Recognition of MgsR by an antibody Fv

The surface that this antibody Fv covers on MgsR, a transcriptional regulator from Gammaproteobacteria, consists mainly of a helix and a nearby strand, with their adjoining loops. The light chain lies chiefly along the helix, while the heavy chain covers the strand and reaches across to the helix. Nothing here has been assayed: all structures and effects on binding are computed predictions.

Target sequence: MTAILYGIKNCDTVKKARRFLENNNINYQFHDFRQEGISTQLITGWCQLTSWENLLNKRSRTYRELADSIKNNINETSIIQLVCEQPTLIKRPVLSYQGQLYIGYSDKEYQEIFSHA

Starting Fv: VH: EVQLLESGGGLVQPGGSLRLSCAASGFTFSKYQMSWVRQAPGKGLEWVSSISASGSRTYYADSVKGRFTISRDNSKNTLYLQMNSLRAEDTAVYYCARDEVNDIPGAYYMGVWGQGTTVTVSS VL: QAVLTQPASLSASPGASASLTCTLRSGYNVGLFIMYWYQQKPGSPPQYLLRYNLDGSKQQGSGVPSRFSGSKDASANAGILLISGLQSEDEADYYCMILKNRVFVFGGGTKLTVL

The predicted pose of the binder on its target:
């Protein structure tokens, strides 16, 4: 099963993740949130593997600029619509590999993930 | 053929410990997430624990968290469940399952099951 | 309260259809979950039957006859397993399952009797 890396290509942690994958000759597909967007099916599927709270990047400018009424009422249903409209609300990178989601990048974690590739 | 073979079940007193093993064959073990599922006598299925293909990620049901430890040895094609501080409600048949990964994001299910090993926790 | 509720038993005649329901607790929305189904015959481990995906597509397990099908009833907040053309070999326990935040949750099971 091919690895899929999700993120924004200009993001430093995404660049680090891509460099790791390329240097280790890992076949992967890159999904750029800004160019390709995020479908409701994709986010709903991710929420089966992790909590919506864990996906949400509360440190993003996009999140900080949301109206207080929206921030205070985010739930499992509303987060899906919000993220599809504004993909930068999602933490990055997200790696989908062998049915697992890995949020963020660390050298150690990626070495462990791909030790048997 | 794909096979999963559990062992290590038995009779144990409350507070005791057991280690279950699941020997895998017929597939590339290191590429699959694995799960333990249990079934108390006359009851339904209850997921217990899962471990990622590399072993880097482990997940537990709230009912066993802190007492059970899932692990794997990919060089021996073996899955383990260390069960400590056993209680009467842990009495069940314990199944080893291979989790199937597919082309639908978030689609994940137990596609291959072992025959189970019986754990009885009784004074 | 239980996340997934299934009727404890159901009976149907050979050749008829059986509709097995799996109802999600209030606070859950069946539209946000893939609904999985397993069959367990006496003395045997469970076997994966099929799933009904988020986009409405379906996937049968290996060797599962096409007379088994899945759907959702949004008004009842439930997943549905339909077994048409019932055969005596369909007599078994049936479990639904969902995956939420990496937790697999099974229903209590329905014992299907084919008379």
């Amino acid at each position: 099963m091919t690895a899929i890396l999700y993120g924004i290509k200009n993001c430093d942690t995404v660049k680090k993740a891509r460099r790791f994958l390329e240097n280790n000759n890992i076949n992967y597909q890159f999904h750029d949130f800004r160019q390709e967007g995020i479908s409701t099916q994709l986010i709903t599927g991710w929420c089966q593997l992790t909590s919506w709270e864990n996906l949400l990047n509360k440190r993003s400018r996009t999140y900080r600029e949301l109206a207080d009424s929206i921030k205070n009422n985010i739930n499992e249903t509303s987060i899906i619509q919000l993220v599809c409209e504004q993909p930068t609300l999602i933490k990055r990178p997200v790696l989908s590999y062998q049915g697992q989601l890995y949020i963020g990048y660390s050298d150690k974690e990626y070495q462990e993930i791909f030790s048997h590739a | 053929e794909v096979q999963l073979l559990e062992s290590g079940g038995g009779l144990v007193q409350p507070g005791g410990s057991l280690r279950l093993s699941c020997a895998a064959s017929g597939f590339t073990f290191s590429k699959y997430q694995m799960s333990w599922v249990r079934q108390a006598p006359g009851k339904g299925l209850e997921w217990v624990s899962s471990i990622s293909a590399s072993g880097s990620r482990t997940y537990y049901a709230d009912s066993v968290k802190g007492r059970f430890t899932i692990s794997r040895d990919n060089s021996k094609n073996t899955l383990y469940l260390q069960m400590n501080s056993l209680r009467a409600e842990d009495t069940a048949v314990y199944y080893c399952a291979r989790d199937e990964v597919n082309d639908i994001p978030g689609a994940y299910y137990m596609g291959v099951w072992g025959q189970g090993t019986t754990v009885t926790v009784s004074s | 309260q239980a996340v997934l509720t299934q009727p404890a038993s159901l009976s149907a005649s050979p050749g008829a259809s059986a509709s097995l329901t799996c109802t999600l607790r209030s606070g859950y929305n069946v539209g946000l979950f893939i609904m999985y189904w397993y069959q367990q015959k006496p003395g045997s481990p469970p076997q994966y039957l099929l799933r009904y995906n988020l986009d409405g597509s379906k996937q049968q397990g290996s060797g599962v006859p096409s007379r088994f099908s899945g759907s959702k009833d949004a008004s009842a907040n439930a997943g549905i397993l339909l077994i048409s053309g019932l055969q005596s070999e369909d007599e078994a326990d049936y479990y639904c399952m969902i995956l939420k935040n990496r937790v697999f949750v099974f229903g209590g099971g329905t014992k299907l009797t084919v008379l």

Residues are numbered sequentially along each chain, not by an antibody scheme. Antibody residues are marked heavy or light. Each round modifies the current lead, the best design so far, and is compared with it.

If the binder takes on heavy Tyr108 to Leu, its engagement with the target is predicted to be greatly enhanced. The tyrosine, in CDR-H3, rests against target Gly99 and hydrogen-bonds to Gln100, whereas leucine only grazes target Leu49 and Gly99. Three hydrogen bonds elsewhere also disappear, although heavy Tyr59 gains packing against target Gln100. The contacts do not explain so large a gain, but a smaller side chain may fit more easily here. This variant becomes the current lead.

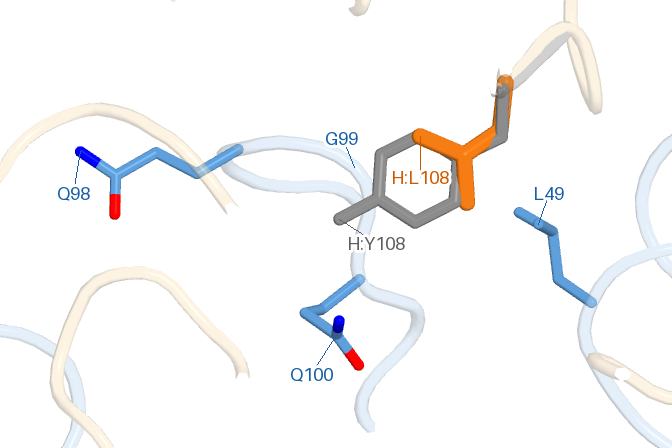
Heavy Tyr108 to Leu beside target Leu49, Gly99 and Gln100, with the old side chain gray, the new one orange and target residues blue. Dashes in these pictures mark polar contacts in a single prediction; the text goes by what most predictions agree on, which may be fewer bonds.

Pairing heavy Val101 to Thr with light Arg102 to Val is expected to weaken the complex. In CDR-H3, threonine keeps valine's contacts with target Met1 and Gly99 but loses Gln98. In CDR-L3, the new valine retains both the backbone hydrogen bond to target Gln48 and the contact with Leu49. Added polarity at the first site or a short, branched side chain at the second could be responsible. Neither change is kept.

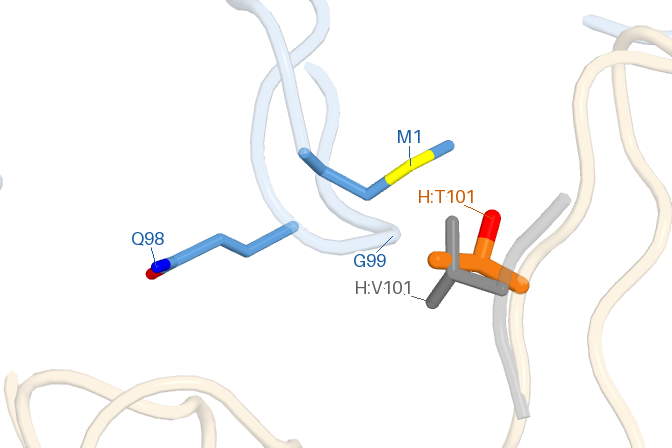
Heavy Val101 to Thr, with target Met1, Gln98 and Gly99.

In the presence of light Leu99 to Arg, predicted binding appears greatly diminished. This CDR-L3 leucine lies against Gln48 on the target helix, and with arginine the Fv can no longer be placed reliably. A long, charged side chain probably suits this packing site poorly, and leucine stays.

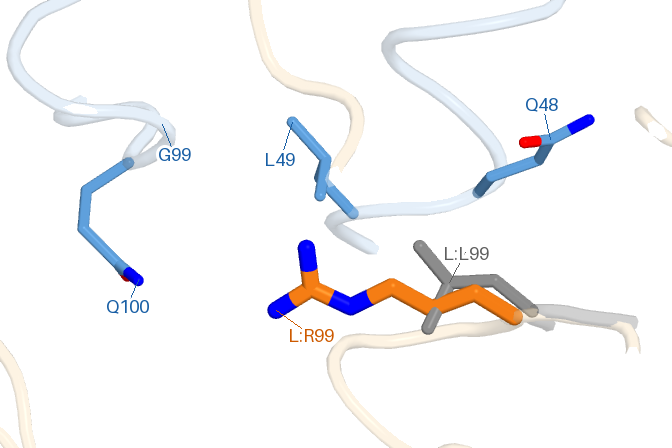
Light Leu99 to Arg, with target Gln48, Leu49, Gly99 and Gln100.

In the variant with heavy Pro105 to Ala and light Leu32 to Ile, modelled recognition is poorer. The CDR-H3 proline sits against target Leu42, while alanine only brushes Leu42, Gly45 and Trp46. The CDR-L1 isoleucine preserves contacts with target Thr44 and Gln48 and adds Glu76. Losing proline's nonpolar contact and rigidity seems the likelier cause, though the round does not separate the changes. The current lead stands.

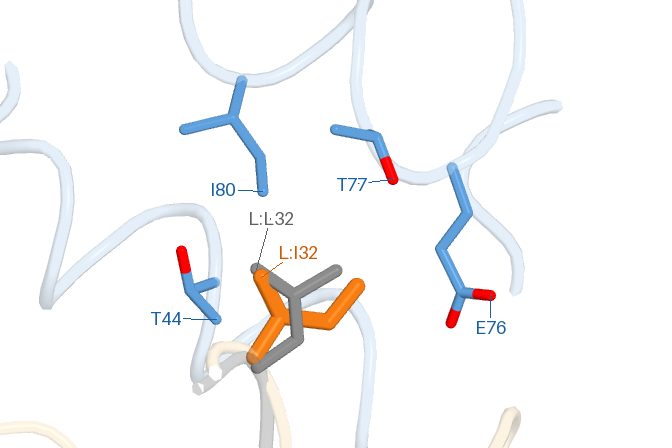
Light Leu32 to Ile, with target Thr44, Glu76, Thr77 and Ile80.

After heavy Gly106 to Thr, the computed affinity is lower. Threonine packs against target Gly45 and Leu49, which the CDR-H3 glycine scarcely reaches. However, heavy Pro105 loses its contact with target Leu42, and heavy Val101 its contact with target Met1. The added bulk may displace the loop, gaining local packing at its neighbours' expense. Glycine is retained.

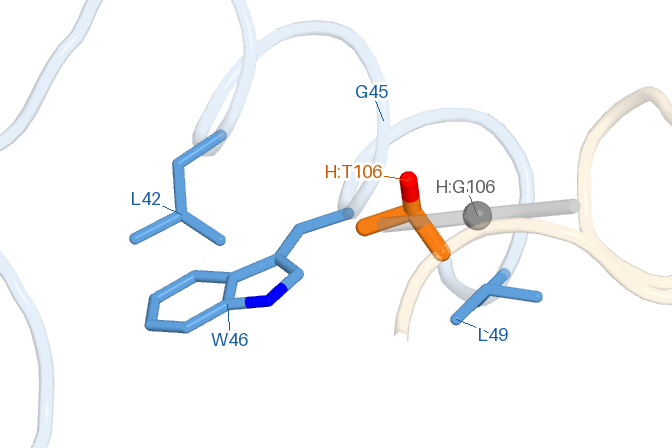
Heavy Gly106 to Thr, with target Leu42, Gly45, Trp46 and Leu49.

If light Asp55 to Ser and light Leu99 to Asp are made together, engagement is predicted to be severely impaired. The original residues, in CDR-L2 and CDR-L3, meet target Gln41 and Gln48 respectively, and the variant has no dependable binding geometry. A charge again replaces light Leu99, suggesting a preference for a nonpolar residue there, although the serine may contribute. Both changes are dropped.

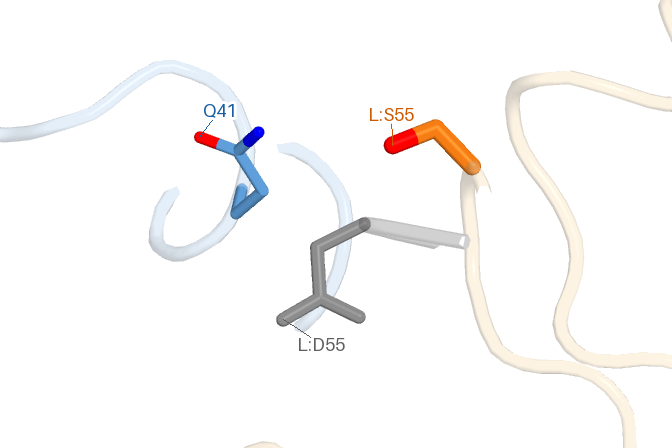
Light Asp55 to Ser near target Gln41, with the variant laid onto the earlier design's pose.

The combination of light Phe33 to Trp and light Leu54 to Val is expected to weaken the complex. Tryptophan in CDR-L1 makes fuller contact with target Gln48 than phenylalanine does, and valine in CDR-L2 still meets target Thr44. Yet light Leu32 comes away from that threonine, and light Lys100 loses its salt bridge to target Glu76. These losses may outweigh the contacts gained here and elsewhere. The current lead is unchanged.

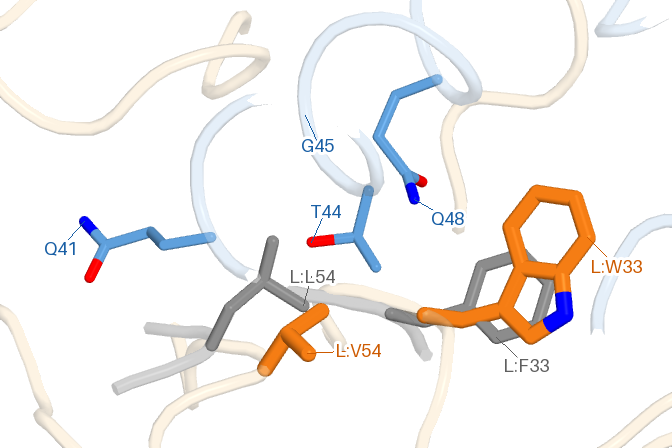
Light Leu54 to Val and light Phe33 to Trp, with target Gln41, Thr44, Gly45 and Gln48.

In the presence of heavy Lys31 to Tyr and light Phe33 to Asn, modelled binding appears enhanced. The CDR-H1 tyrosine skims target Met1 as well as Gln98, which lysine also grazes, and asparagine touches target Gln48 as lightly as phenylalanine does. Target Gln100 gains packing from heavy Arg57 but loses contacts with heavy Gln33 and Ser52. These shifts offer no clear explanation, and neither change can be credited alone. Both enter the current lead.

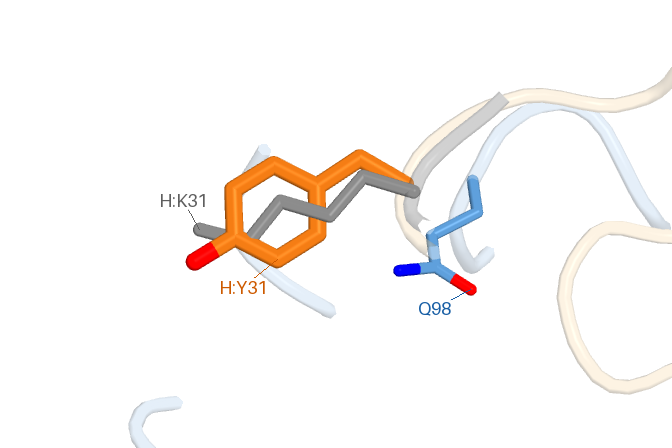
Heavy Lys31 to Tyr, with target Gln98.

In the heavy Ala107 to Val variant, predicted recognition is essentially intact. Neither residue makes steady contact with the target from this CDR-H3 position, which may explain the tolerance. The neighbouring heavy Leu108 settles against target Leu49 without evident benefit, and alanine stays.

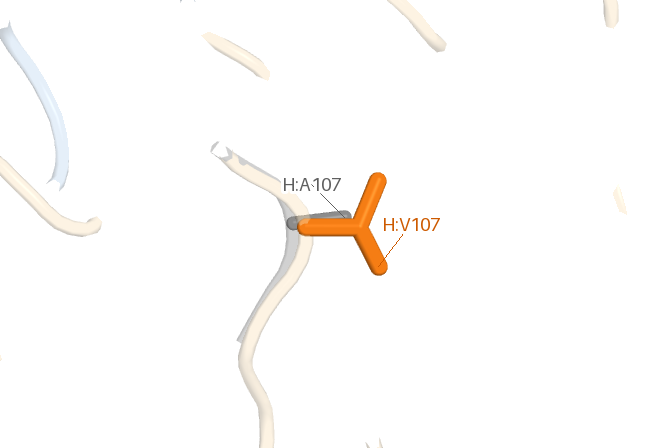
Heavy Ala107 to Val, with no target residue close enough to be drawn.

After heavy Tyr31 to Ile, heavy Ala53 to Ile and heavy Arg57 to Trp, the computed affinity is much lower. In CDR-H2, arginine lies against target Gln100 and Tyr102 and forms a salt bridge with Glu109. Tryptophan spreads over target Tyr102, Glu109, Glu112 and Ile113 but offers the glutamates no countercharge. Both isoleucines make only glancing contacts, so the packing of heavy Ala53 against target Gln98 is lost too. The missing charge pair is a plausible cause, though not an isolated one. None of the changes is kept.

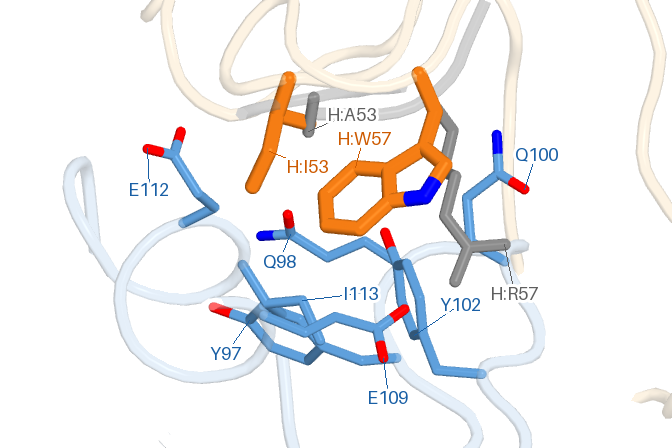
Heavy Arg57 to Trp and heavy Ala53 to Ile, with target Gln98, Gln100, Tyr102, Glu109, Glu112 and Ile113.

If the binder takes on light Asn101 to Tyr, its engagement is predicted to be roughly preserved. Both residues make backbone hydrogen bonds from CDR-L3 to target Cys47 and Gln48 and rest on Ser51. Tyrosine adds packing against target Cys47 and a hydrogen bond to Glu76 for no clear return, suggesting that the backbone does much of the work. The current lead keeps asparagine.

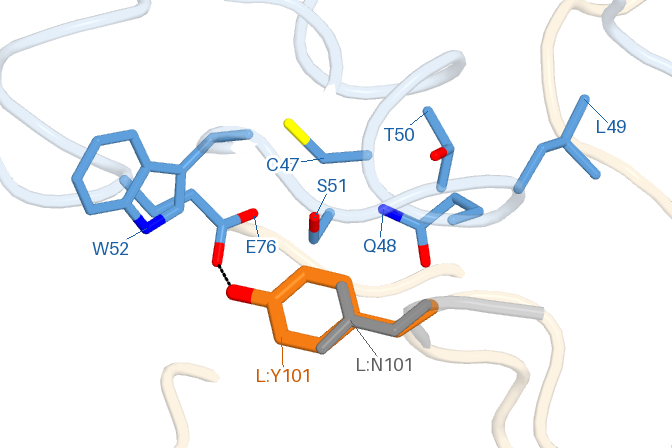
Light Asn101 to Tyr, with target Cys47, Gln48, Ser51 and Glu76.

Together, heavy Gln33 to Arg, heavy Gly106 to Leu and light Leu99 to His are expected to weaken the complex greatly. In the current lead, the CDR-H1 glutamine hydrogen-bonds to the backbone of target Gly99, the glycine skirts the target helix, and the light-chain leucine meets target Gln48. The variant yields no trustworthy arrangement and is set aside. The latter two positions have each fared poorly when changed alone, so crowding at either could contribute.

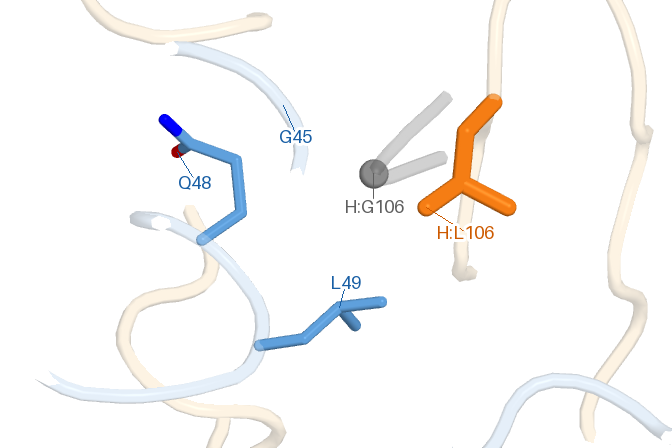
Heavy Gly106 to Leu near target Gly45, Gln48 and Leu49, with the variant laid onto the earlier design's pose.

In the presence of heavy Pro105 to Lys, light Asn33 to Ile and light Arg102 to Phe, predicted binding appears sharply diminished. The proline normally meets target Leu42, the asparagine grazes Gln48, and the arginine engages Gln48 and Leu49. The new complex is too uncertain for its contacts to be read. Putting a charge in place of the proline beside a target leucine is one possible cause, and an ill-fitting aromatic ring is another. The current lead stands.

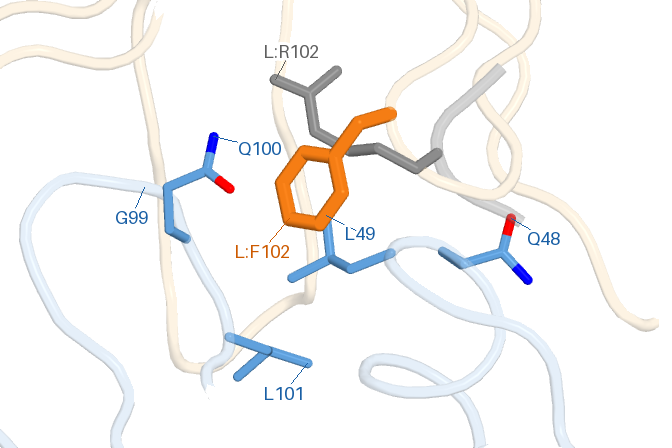
Light Arg102 to Phe, with target Gln48, Leu49, Gly99 and Gln100.

In the variant with light Asn33 to Phe, light Asn101 to Gln and light Arg102 to Met, modelled recognition is better. The restored phenylalanine still only brushes target Gln48. Glutamine keeps the backbone bonds to target Cys47 and Gln48 and extends its packing from Ser51 to Thr50. Methionine preserves arginine's contacts with target Gln48 and Leu49, and its flexible, uncharged chain may suit that leucine better. Heavy Gln33, Ser52 and Arg57 also gain contacts with target Gln100, while heavy Ser54 leaves target Ile113. The benefit cannot be assigned to one change, and all three are carried forward.

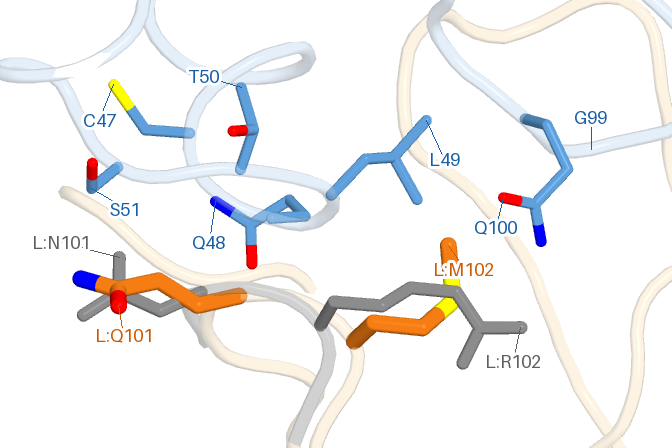
Light Asn101 to Gln and light Arg102 to Met, with target Cys47, Gln48, Leu49, Thr50 and Ser51.

This variant is the best overall, with a confidently modelled interface and much better predicted binding than the starting Fv. Its net changes are heavy Lys31 to Tyr, heavy Tyr108 to Leu, light Asn101 to Gln and light Arg102 to Met.

Final Fv: VH: EVQLLESGGGLVQPGGSLRLSCAASGFTFSYYQMSWVRQAPGKGLEWVSSISASGSRTYYADSVKGRFTISRDNSKNTLYLQMNSLRAEDTAVYYCARDEVNDIPGALYMGVWGQGTTVTVSS VL: QAVLTQPASLSASPGASASLTCTLRSGYNVGLFIMYWYQQKPGSPPQYLLRYNLDGSKQQGSGVPSRFSGSKDASANAGILLISGLQSEDEADYYCMILKQMVFVFGGGTKLTVL

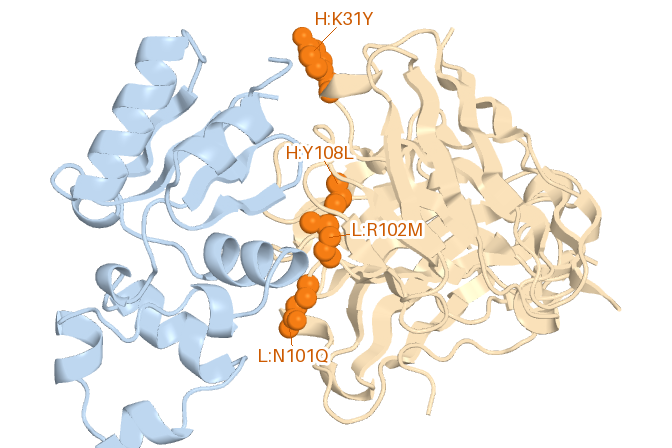
The whole final complex, with the target pale blue, the binder pale orange and side chains that differ from the start as orange spheres.

Along the target helix, the predictions favor nonpolar packing by light Leu99 against target Gln48 and, less certainly, by heavy Pro105 against target Leu42, with heavy Gly106 left small. Light positions 101 and 102 hold the end of the helix through backbone hydrogen bonds, with glutamine and methionine in the best combination tried. At the strand, the favored design surrounds target Gln100 with the polar heavy residues Gln33, Ser52, Arg57 and Tyr59, and pairs that arginine with target Glu109. Leucine in place of tyrosine at heavy position 108 is the clearest single predicted gain. The predictions argue against charge at light position 99, bulk at heavy position 106, and new contacts that come at the cost of existing salt bridges.